# Substitutions in an antibody Fv against an Acinetobacter HTH iclR-type domain-containing protein

Target (residues cited without a prefix): MNPNQKSVSNQVLAVGRTIGVLKFAVNETKPFQVSDVAKSVNDVNSFTVLRYIKTLIELGYIEKTTCFKYQATSLAKELINVSH

Starting Fv (heavy chain H: and light chain L:, each numbered sequentially): VH: DVQLQESGPSLVKPSQTLSLTCSVTGDLDLVGMLSWIRKFPGNRLEYMGYVTRVGYTYYNPSLKSRISITRDTSKNQYYLDLNSVTTEDTATYYCANSSLAYWGQGTLVTVSA VL: DIVLTQSPATLSVTPGNSVSLSCRASQSVGTDLHWYQQKSHESPRLLIKYASERESGIPSRFRGRGRGTRFRLSINSVETEDFGMYFCQQSKRLPYTFGGGTKLEIK

Structure prediction before any mutation:
């Protein structure tokens, strides 16, 4: 595998995209769907976005709602908006 | 779609450790982190702390040296331990999800000699 | 800690009339303020989230408003099942805190 492809495609992109999902979630005022996030995170399909969301649920930064939608937790809002 | 249920002893002696279990069934994604809250006689509610599914915790500074919140993800159970209790720890104890939208039924724990 | 002060402590009302409950925060919580109802021997029930959004299944006679430090819960045409305790709760900063409650009772 080309080292340049590995450094771009695996660890850096996944971390950056997960942080992007977290920032999207914190900026939403209403519960959102996977597809809403997928529009914001280019070149990532909805299945992959769902995996990022599930990881953020495990970390306590996102929670599922009763309508197959998601929202940021107060923990996530504190993490991103330290200065207000 | 998610159910939370507290269990544990209803009577604890002073200086002992109060130990409770929260059992979670249903859609686990509705519980991003598990919180413990207690309600004292006189209707005062106190947020005690949380644990995430990966084990990160927060404890209310009012309880910091006495409280431990843990989990067993294979059993979908969460645990509260409160050390060195006094009669002032008599309260109804609840577990709830991160948004405090889903609550257990609560369990009254009396601390009495 | 952010202190939430609820007023009045007790509200006596005849069913059919409307009431308004206040919650004041010691510092701004933005819209991270939620309202709960608790009846005797029951768990708290989430009514309003984020100051104004009704939780699913909550009757439209419950309405929340406010931001910053001043919040109100209105109940239009109180019904007999509405009697009980009402708490506000902030989720802006840890530890989360609750107001001292307003008891809604029959006149």
């Amino acid at each position: 595998m080309n080292p340049n492809q590995k450094s771009v495609s695996n660890q850096v992109l996944a971390v950056g995209r997960t942080i992007g999902v977290l920032k999207f979630a914190v900026n939403e005022t209403k519960p959102f769907q996977v597809s809403d996030v997928a529009k914001s995170v280019n070149d990532v399909n909805s299945f992959t976005v769902l995996r990022y969301i599930k990881t953020l649920i495990e970390l306590g930064y996102i929670e599922k709602t009763t309508c197959f939608k998601y929202q940021a937790t107060s923990l996530a809002k504190e993490l991103i908006n330290v200065s207000h | 779609d998610v159910q939370l249920q507290e269990s544990g002893p209803s009577l604890v002696k002073p200086s002992q450790t109060l130990s409770l279990t929260c059992s979670v069934t249903g859609d686990l994604d509705l519980v991003g982190m598990l919180s413990w809250i207690r309600k004292f006689p006189g209707n005062r509610l106190e947020y005690m702390g949380y644990v995430t599914r990966v084990g990160y915790t927060y404890y209310n500074p009012s309880l910091k040296s006495r409280i431990s919140i843990t989990r067993d993800t294979s059993k979908n159970q969460y645990y509260l331990d409160l050390n060195s209790v006094t009669t002032e720890d008599t309260a109804t104890y609840y577990c709830a999800n991160s948004s405090l939208a889903y609550w257990g039924q609560g369990t009254l724990v009396t601390v009495s000699a | 800690d952010i202190v939430l002060t609820q007023s009045p402590a007790t509200l006596s009302v005849t069913p059919g009339n409307s009431v308004s409950l206040s919650c004041r925060a010691s510092q701004s919580v933005g819209t991270d303020l939620h309202w709960y109802q608790q009846k005797s021997h029951e768990s708290p029930r989430l009514l309003i989230k984020y100051a104004s959004e009704r939780e699913s299944g909550i009757p439209s006679r419950f309405r929340g408003r406010g931001r910053g430090t001043r919040f109100r819960l209105s109940i239009n045409s109180v019904e007999t099942e509405d009697f009980g305790m009402y708490f506000c709760q902030q989720s802006k900063r840890l530890p989360y805190t609750f107001g001292g409650g307003t008891k809604l009772e029959i006149k």

Every structure and every effect on binding described here is a computed prediction, not a measurement.

## Candidate 1

Problem: The starting Fv is the incumbent, the best design so far. In CDR-H3, the H:Ser99 backbone hydrogen-bonds to target Glu63, and H:Tyr102 rests against Thr66 on the same strand. What do H:p.Ser99Gln and H:p.Tyr102Lys do together?

Solution: The modelled interface deteriorates, and the Fv has no reliable placement. Glutamine may crowd the strand, or lysine may replace the ring poorly; the pair cannot separate these effects.

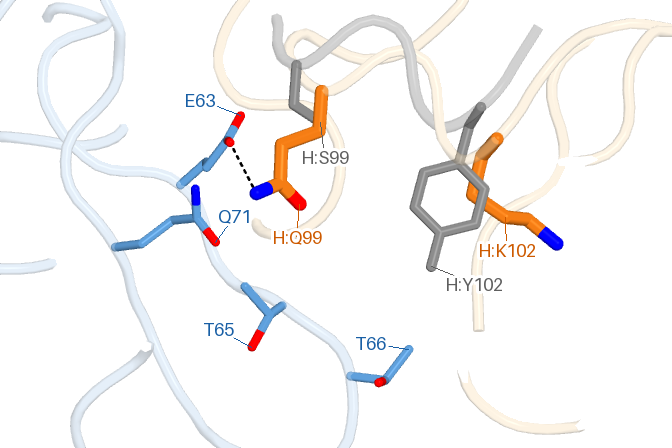
H:p.Ser99Gln and H:p.Tyr102Lys near Glu63, Thr65, Thr66 and Gln71, with old side chains gray, new ones orange and target residues blue, as in every close-up. Throughout, dashed lines are the polar contacts of just the one model drawn; the description keeps to bonds found in a majority of the models.

## Candidate 2

Problem: H:Gly32 in CDR-H1 grazes Ile57, Glu58, Gly60 and Ile62, where a target helix turns into a strand. H:Ser98 in CDR-H3 hydrogen-bonds to Glu63. How does H:p.Gly32Gln with H:p.Ser98Ile fare?

Solution: It is predicted to bind far worse, with no dependable pose. Both substitutions add bulk close to the target, and isoleucine lacks serine's hydroxyl, so either could be responsible.

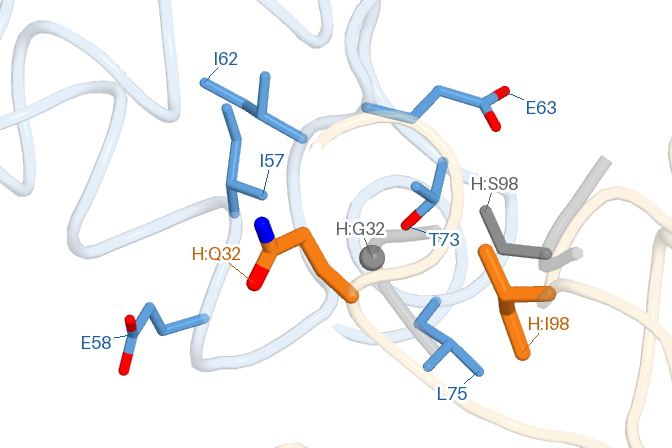
H:p.Gly32Gln and H:p.Ser98Ile with target Ile57, Glu58, Ile62, Glu63, Thr73 and Leu75.

## Candidate 3

Problem: H:p.Gly32Leu alters the same glycine beside the turn. L:p.Arg93His replaces a CDR-L3 residue that hydrogen-bonds to the target's terminal His84. What follows?

Solution: The pair is expected to reduce affinity sharply, and the docking is uncertain. A second large residue at H:32 suggests limited room there, although the light-chain change may contribute.

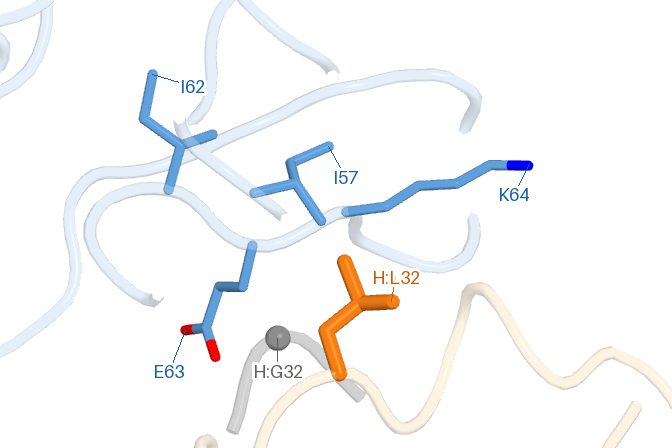
H:p.Gly32Leu beside target Ile57, Ile62, Glu63 and Lys64.

## Candidate 4

Problem: H:Arg53 in CDR-H2 lies against the helix residue Glu58, forming a salt bridge and a backbone-to-backbone hydrogen bond. What is the effect of H:p.Arg53Asn?

Solution: This candidate is expected to be a much weaker binder, and its contacts cannot be assigned with confidence. Asparagine may be too short to lie along Glu58. It also removes the charge, so length and charge are not distinguished here.

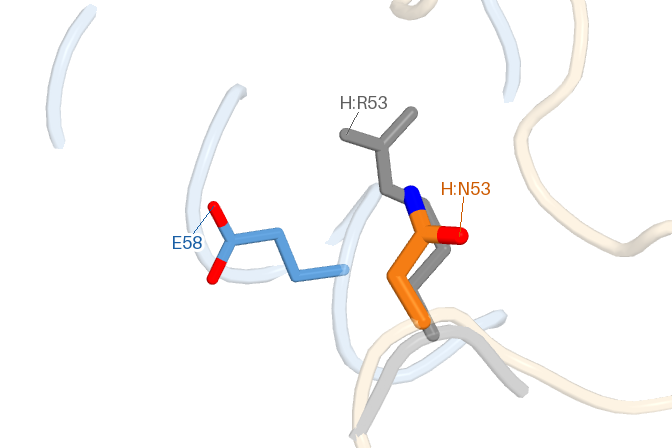
H:p.Arg53Asn next to target Glu58.

## Candidate 5

Problem: H:Val54 in CDR-H2 touches Glu58 and Leu59, and its backbone bonds to that of Glu58. What happens when H:p.Val54Lys accompanies H:p.Gly32Gln at the lightly contacted turn?

Solution: The modelled interface deteriorates severely, leaving no trustworthy pose. Lysine could in principle pair with Glu58, but it gives up a compact hydrophobic contact. Crowding at H:32 could also explain the result.

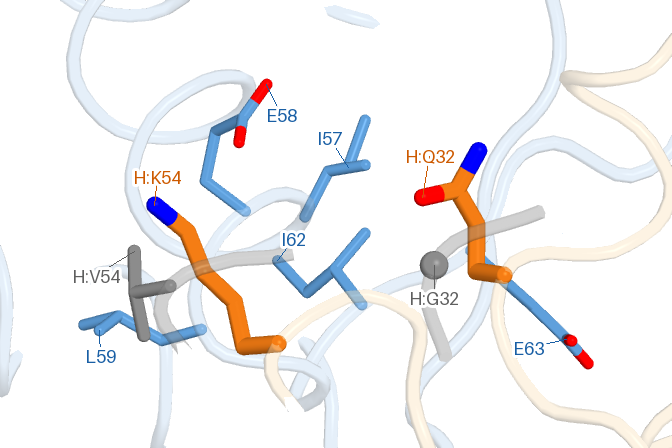
H:p.Gly32Gln and H:p.Val54Lys with target Ile57, Glu58, Leu59, Ile62 and Glu63.

## Candidate 6

Problem: H:p.Ser98Arg puts a positive side chain in place of the serine that hydrogen-bonds to acidic Glu63. How does the prediction respond?

Solution: The candidate is predicted to bind worse, and no clear binding arrangement emerges. The charges are complementary, but arginine is probably too large for a site that serine reaches at short range.

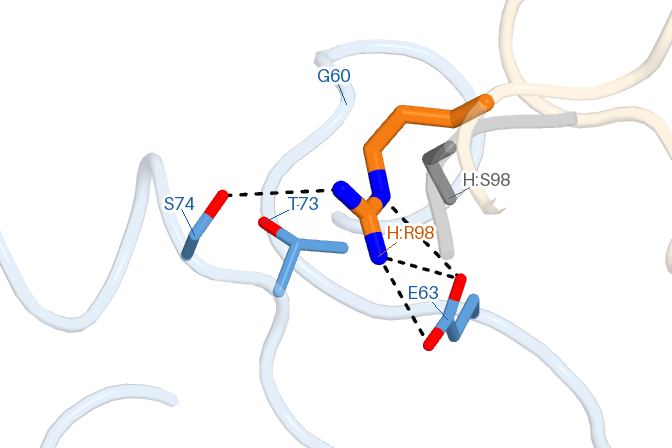
H:p.Ser98Arg among target Gly60, Glu63, Thr73 and Ser74.

## Candidate 7

Problem: H:Thr52 in CDR-H2 sits against Leu59, while the H:Ser99 backbone bonds to Glu63. What comes of H:p.Thr52Gly plus H:p.Ser99Gly?

Solution: A large drop in affinity is expected, and the model finds no convincing placement. Glycine removes side-chain surface and frees the backbone, so either loop may lose the shape that presents its contacts.

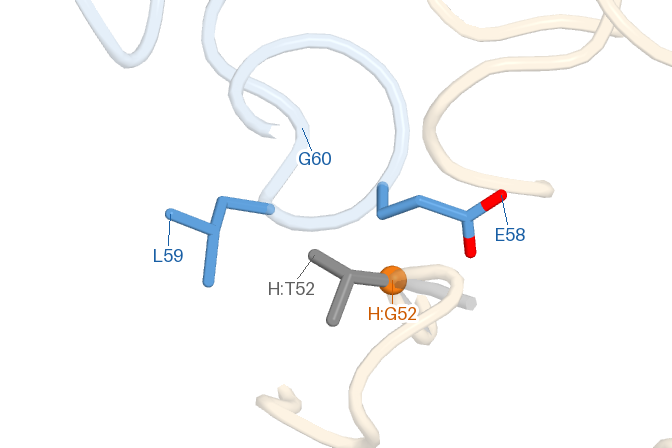
H:p.Thr52Gly, laid onto the incumbent's pose, with target Glu58, Leu59 and Gly60.

## Candidate 8

Problem: The ring of H:Tyr56 in CDR-H2 leans on Leu59. What does H:p.Tyr56Ser do?

Solution: The candidate is predicted to bind about as well, and the incumbent stays. Serine makes no lasting target contact. The ring seems dispensable, perhaps because H:Thr52 and H:Val54 also cover Leu59.

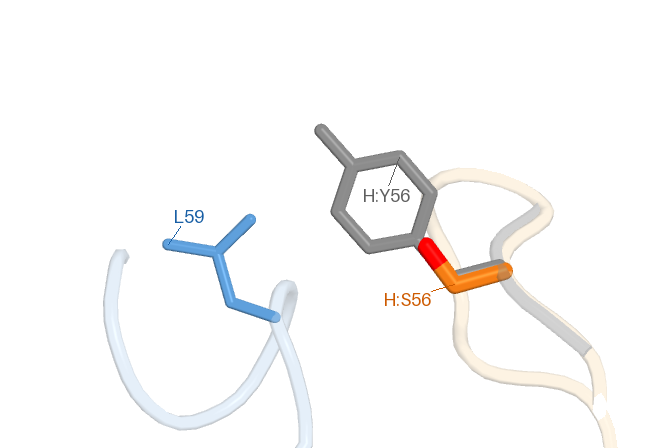
H:p.Tyr56Ser near target Leu59.

## Candidate 9

Problem: H:p.Arg53Asn replaces the salt-bridge partner of Glu58, and H:p.Ser99Tyr puts a ring where the CDR-H3 backbone bonds to Glu63. How does the combination compare?

Solution: It is expected to be a far weaker binder, with its position on the target unresolved. Asparagine alone causes a large predicted loss, so all that can be said of tyrosine is that it offers no rescue.

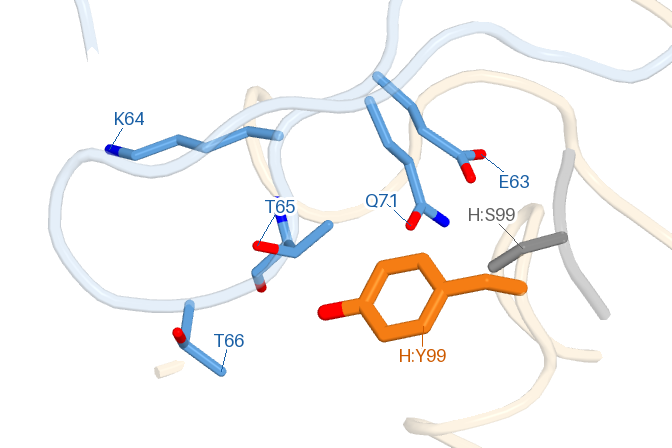
H:p.Ser99Tyr with target Glu63, Lys64, Thr65, Thr66 and Gln71.

## Candidate 10

Problem: L:Tyr96 in CDR-L3 presses against Ser74 at the start of a target helix. What is predicted for L:p.Tyr96Val?

Solution: The modelled interface deteriorates and the pose becomes unreliable. Valine has neither the ring's reach nor its hydroxyl, so it probably leaves a gap beside this small polar residue.

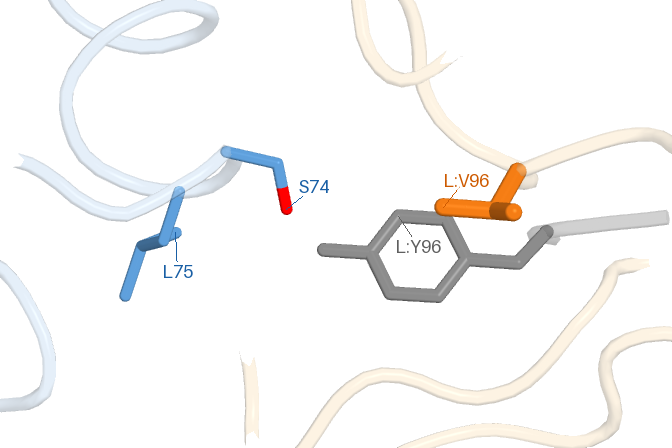
L:p.Tyr96Val near target Ser74 and Leu75.

## Candidate 11

Problem: L:p.Arg93Thr shortens the side chain that hydrogen-bonds to His84. What is the outcome?

Solution: Expected affinity is essentially unchanged, and the substitution is not kept. Threonine has no persistent target contact. A bond to a possibly mobile chain end seems to be worth little, which points toward H:p.Gly32Leu as the likelier problem in candidate 3.

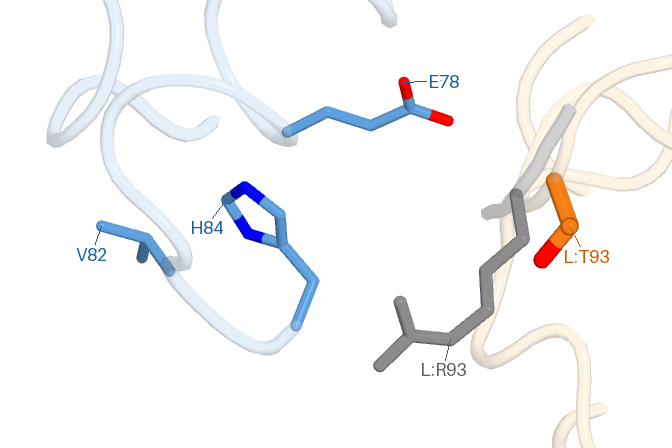
L:p.Arg93Thr with target Glu78, Val82 and His84.

## Candidate 12

Problem: H:Leu30 in CDR-H1 lies on the target strand at Lys64 and Thr65. How does H:p.Leu30Phe compare?

Solution: The modelled interface improves, and this candidate becomes the incumbent. Phenylalanine keeps those contacts and extends to Thr66. Elsewhere, the backbones of H:Gly32 and H:Ser98 gain hydrogen bonds to Glu63, and H:Met33 meets Gly60. The broad, flat ring probably covers the strand better and helps seat the neighboring loops.

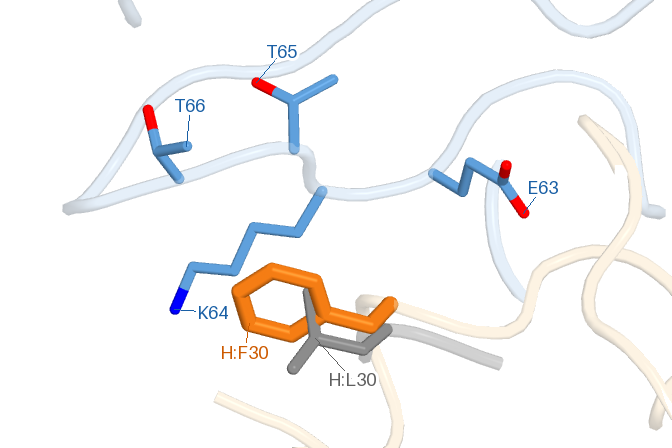
H:p.Leu30Phe along target Glu63, Lys64, Thr65 and Thr66.

## Candidate 13

Problem: In the new incumbent, H:Ser98 bonds to Glu63 through both backbone and side chain, and also touches Thr73. What does H:p.Ser98Arg do in this setting?

Solution: The candidate is predicted to bind much worse, without a credible pose. As in candidate 6, arginine probably cannot fit, and it may now disturb a more closely fitted site.

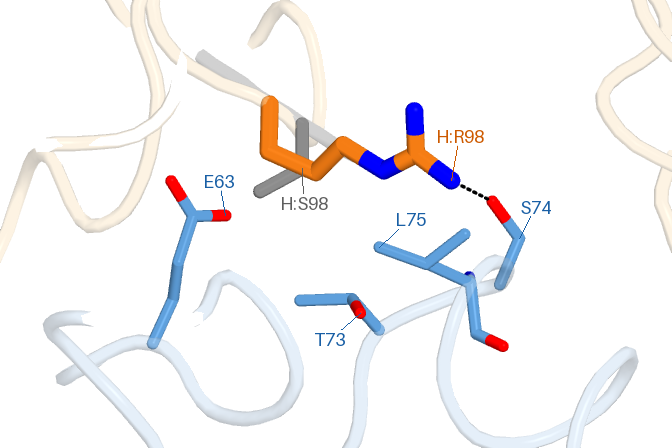
H:p.Ser98Arg with target Glu63, Thr73, Ser74 and Leu75.

## Candidate 14

Problem: H:Gly32 now bonds to Glu63 through its backbone, while L:Gly30 in CDR-L1 has no regular target contact. What results from H:p.Gly32Ser with L:p.Gly30Arg?

Solution: The pair is expected to enhance affinity, and both substitutions are carried forward. H:Ser32 keeps the Glu63 bond, hydrogen-bonds to the backbones of Ile57, Gly60 and Ile62, and nestles against Ile57, Gly60 and Glu63. H:Asn97 gains contact with Glu63, while H:Thr52 loses contact with Gly60.

L:Arg30 finds no consistent partner, so serine is the likelier contributor, though it is not tested alone. Its small hydroxyl plausibly satisfies exposed backbone in a space too tight for glutamine or leucine.

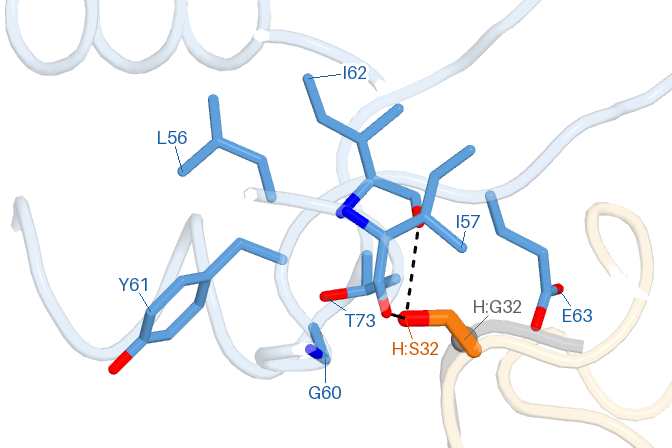
H:p.Gly32Ser at target Ile57, Gly60, Tyr61, Ile62 and Glu63.

## Candidate 15

Problem: H:Met33 in CDR-H1 touches Gly60 and Leu75, and H:Arg53 lies against Glu58 in a salt bridge. How do H:p.Met33Phe and H:p.Arg53Gln perform together?

Solution: This candidate is expected to be a stronger binder and takes over as incumbent. H:Phe33 keeps methionine's contacts and adds Thr73. H:Gln53 gives up the salt bridge but stays against Glu58 and restores the backbone-to-backbone bond. L:Tyr96 gains a hydrogen bond to Ser74, while H:Ser32 loses its packing on Ile57 and Gly60 and its bond to Gly60.

The ring may fill its largely uncharged patch better, and glutamine may retain reach that asparagine lacks. Neither can be credited alone, but a charge at H:53 is not essential in this background.

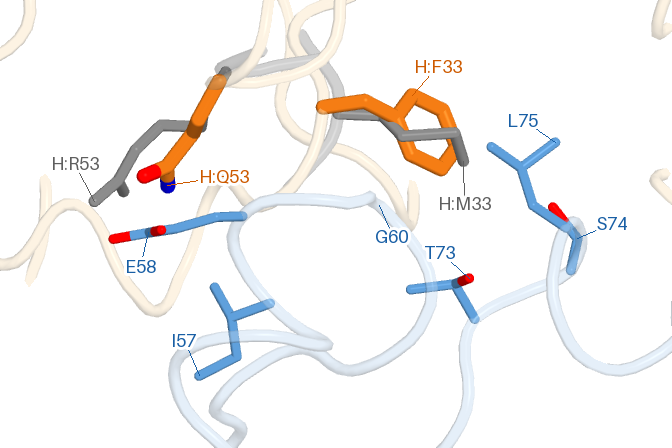
H:p.Met33Phe and H:p.Arg53Gln with target Glu58, Gly60, Thr73, Ser74 and Leu75.

## Candidate 16

Problem: H:Tyr102, which touches Thr66 in the starting Fv, has no stable target contact in the incumbent. What does H:p.Tyr102His do?

Solution: The modelled interface holds level, so tyrosine stays. Histidine also remains clear of the target, suggesting that this position now lies outside the working interface.

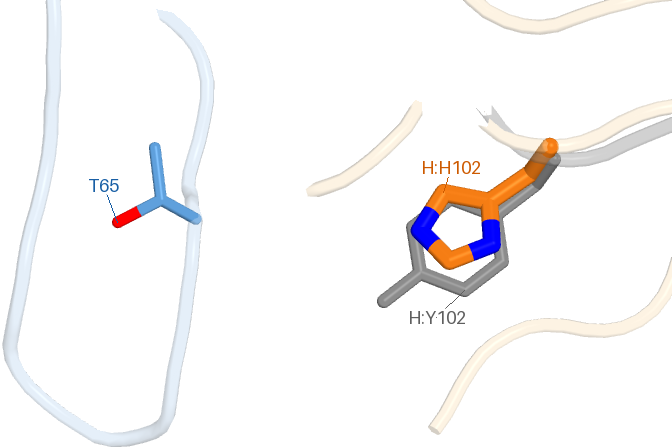
H:p.Tyr102His near target Thr65.

## Candidate 17

Problem: H:Ser98 hydrogen-bonds to Glu63, and L:Arg30 just brushes Asn81. What is expected from H:p.Ser98Val with L:p.Arg30Tyr?

Solution: The candidate is predicted to bind far worse. H:Val98 sits against Glu63 and Thr73 without the hydrogen bond, and L:Tyr30 reaches Ser83. H:Phe33 loses Thr73, while H:Ser32 regains its packing on Ile57 and Gly60. A nonpolar group against a carboxylate is a plausible cost, consistent with the other H:98 variants, but tyrosine may share the blame.

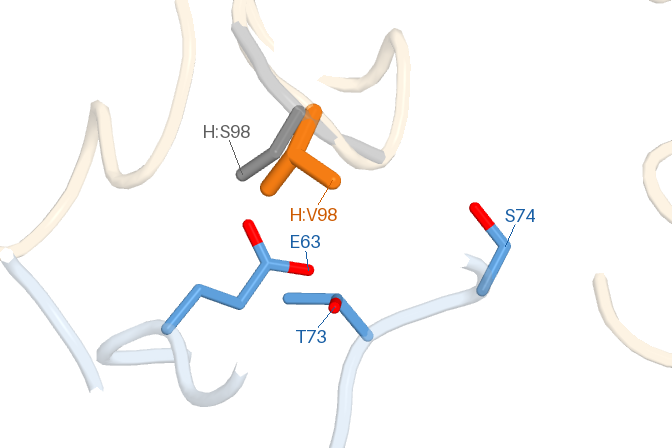
H:p.Ser98Val with target Glu63, Thr73 and Ser74.

## Candidate 18

Problem: H:Thr52 rests on Leu59, and L:Ser91 in CDR-L3 now only skims Ser74. What is the effect of H:p.Thr52Arg with L:p.Ser91Tyr?

Solution: Expected affinity stays about the same, and neither substitution is kept. H:Arg52 hydrogen-bonds to Tyr61 and the Leu59 backbone and touches Leu75, while L:Tyr91 lies against Ser74. H:Ser32 again packs against Ile57 and Gly60, but H:Gln53 loses its backbone bond to Glu58. Gains and losses may cancel; added contacts do not guarantee a better prediction.

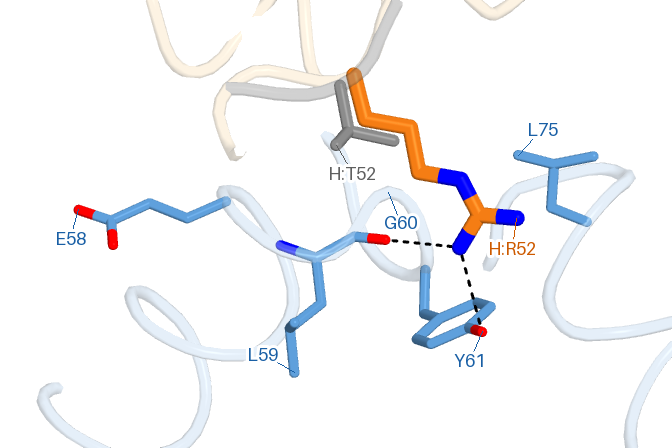
H:p.Thr52Arg with target Glu58, Leu59, Gly60, Tyr61 and Leu75.

## The final design and what the predictions favor

Candidate 15 is the best overall, carrying H:p.Leu30Phe, H:p.Gly32Ser, H:p.Met33Phe, H:p.Arg53Gln and L:p.Gly30Arg. It is predicted to bind far better than the starting Fv, with a confidently modelled interface.

Final Fv: VH: DVQLQESGPSLVKPSQTLSLTCSVTGDLDFVSFLSWIRKFPGNRLEYMGYVTQVGYTYYNPSLKSRISITRDTSKNQYYLDLNSVTTEDTATYYCANSSLAYWGQGTLVTVSA VL: DIVLTQSPATLSVTPGNSVSLSCRASQSVRTDLHWYQQKSHESPRLLIKYASERESGIPSRFRGRGRGTRFRLSINSVETEDFGMYFCQQSKRLPYTFGGGTKLEIK

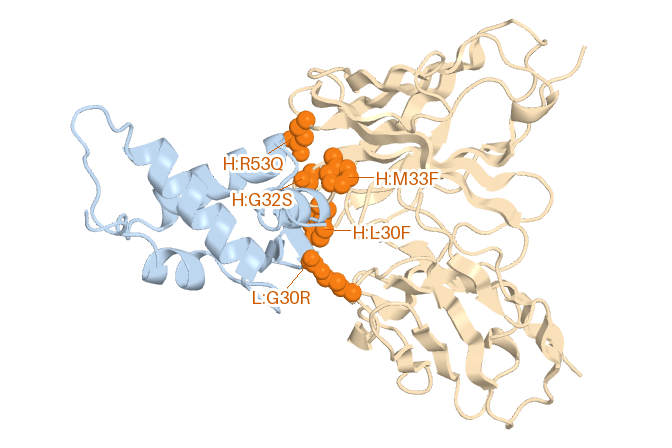
The whole final complex, with the target pale blue, the binder pale orange and side chains that differ from the start as orange spheres.

The predictions favor aromatic rings on the target's broader surfaces: H:Phe30 along Lys64, Thr65 and Thr66, H:Phe33 over Gly60, Thr73 and Leu75, and L:Tyr96 at Ser74. The tight spaces favor small hydroxyl-bearing residues, with H:Ser32 bonding to the backbone of Ile57 and Ile62, and H:Ser98 and H:Ser99 bonding to Glu63. Glu58 suits a long polar side chain at H:53, not necessarily a charged one.

The best model also keeps H:Thr52 and H:Val54 against Leu59, H:Tyr50 against Leu75 and L:Tyr50 at Lys77. Acidic H:Asp27 and H:Asp29 pair with Lys64 and Lys54, respectively. None of these is tested by a lone substitution.

Positions H:56, L:93 and H:102 tolerate the single changes tried. The predictions argue against arginine or hydrophobic residues at H:98, bulk at H:32, asparagine at H:53 and valine at L:96. Replacing H:Ser99 also looks risky, although that evidence, like the evidence on H:32 and on hydrophobic residues at H:98, comes only from paired substitutions.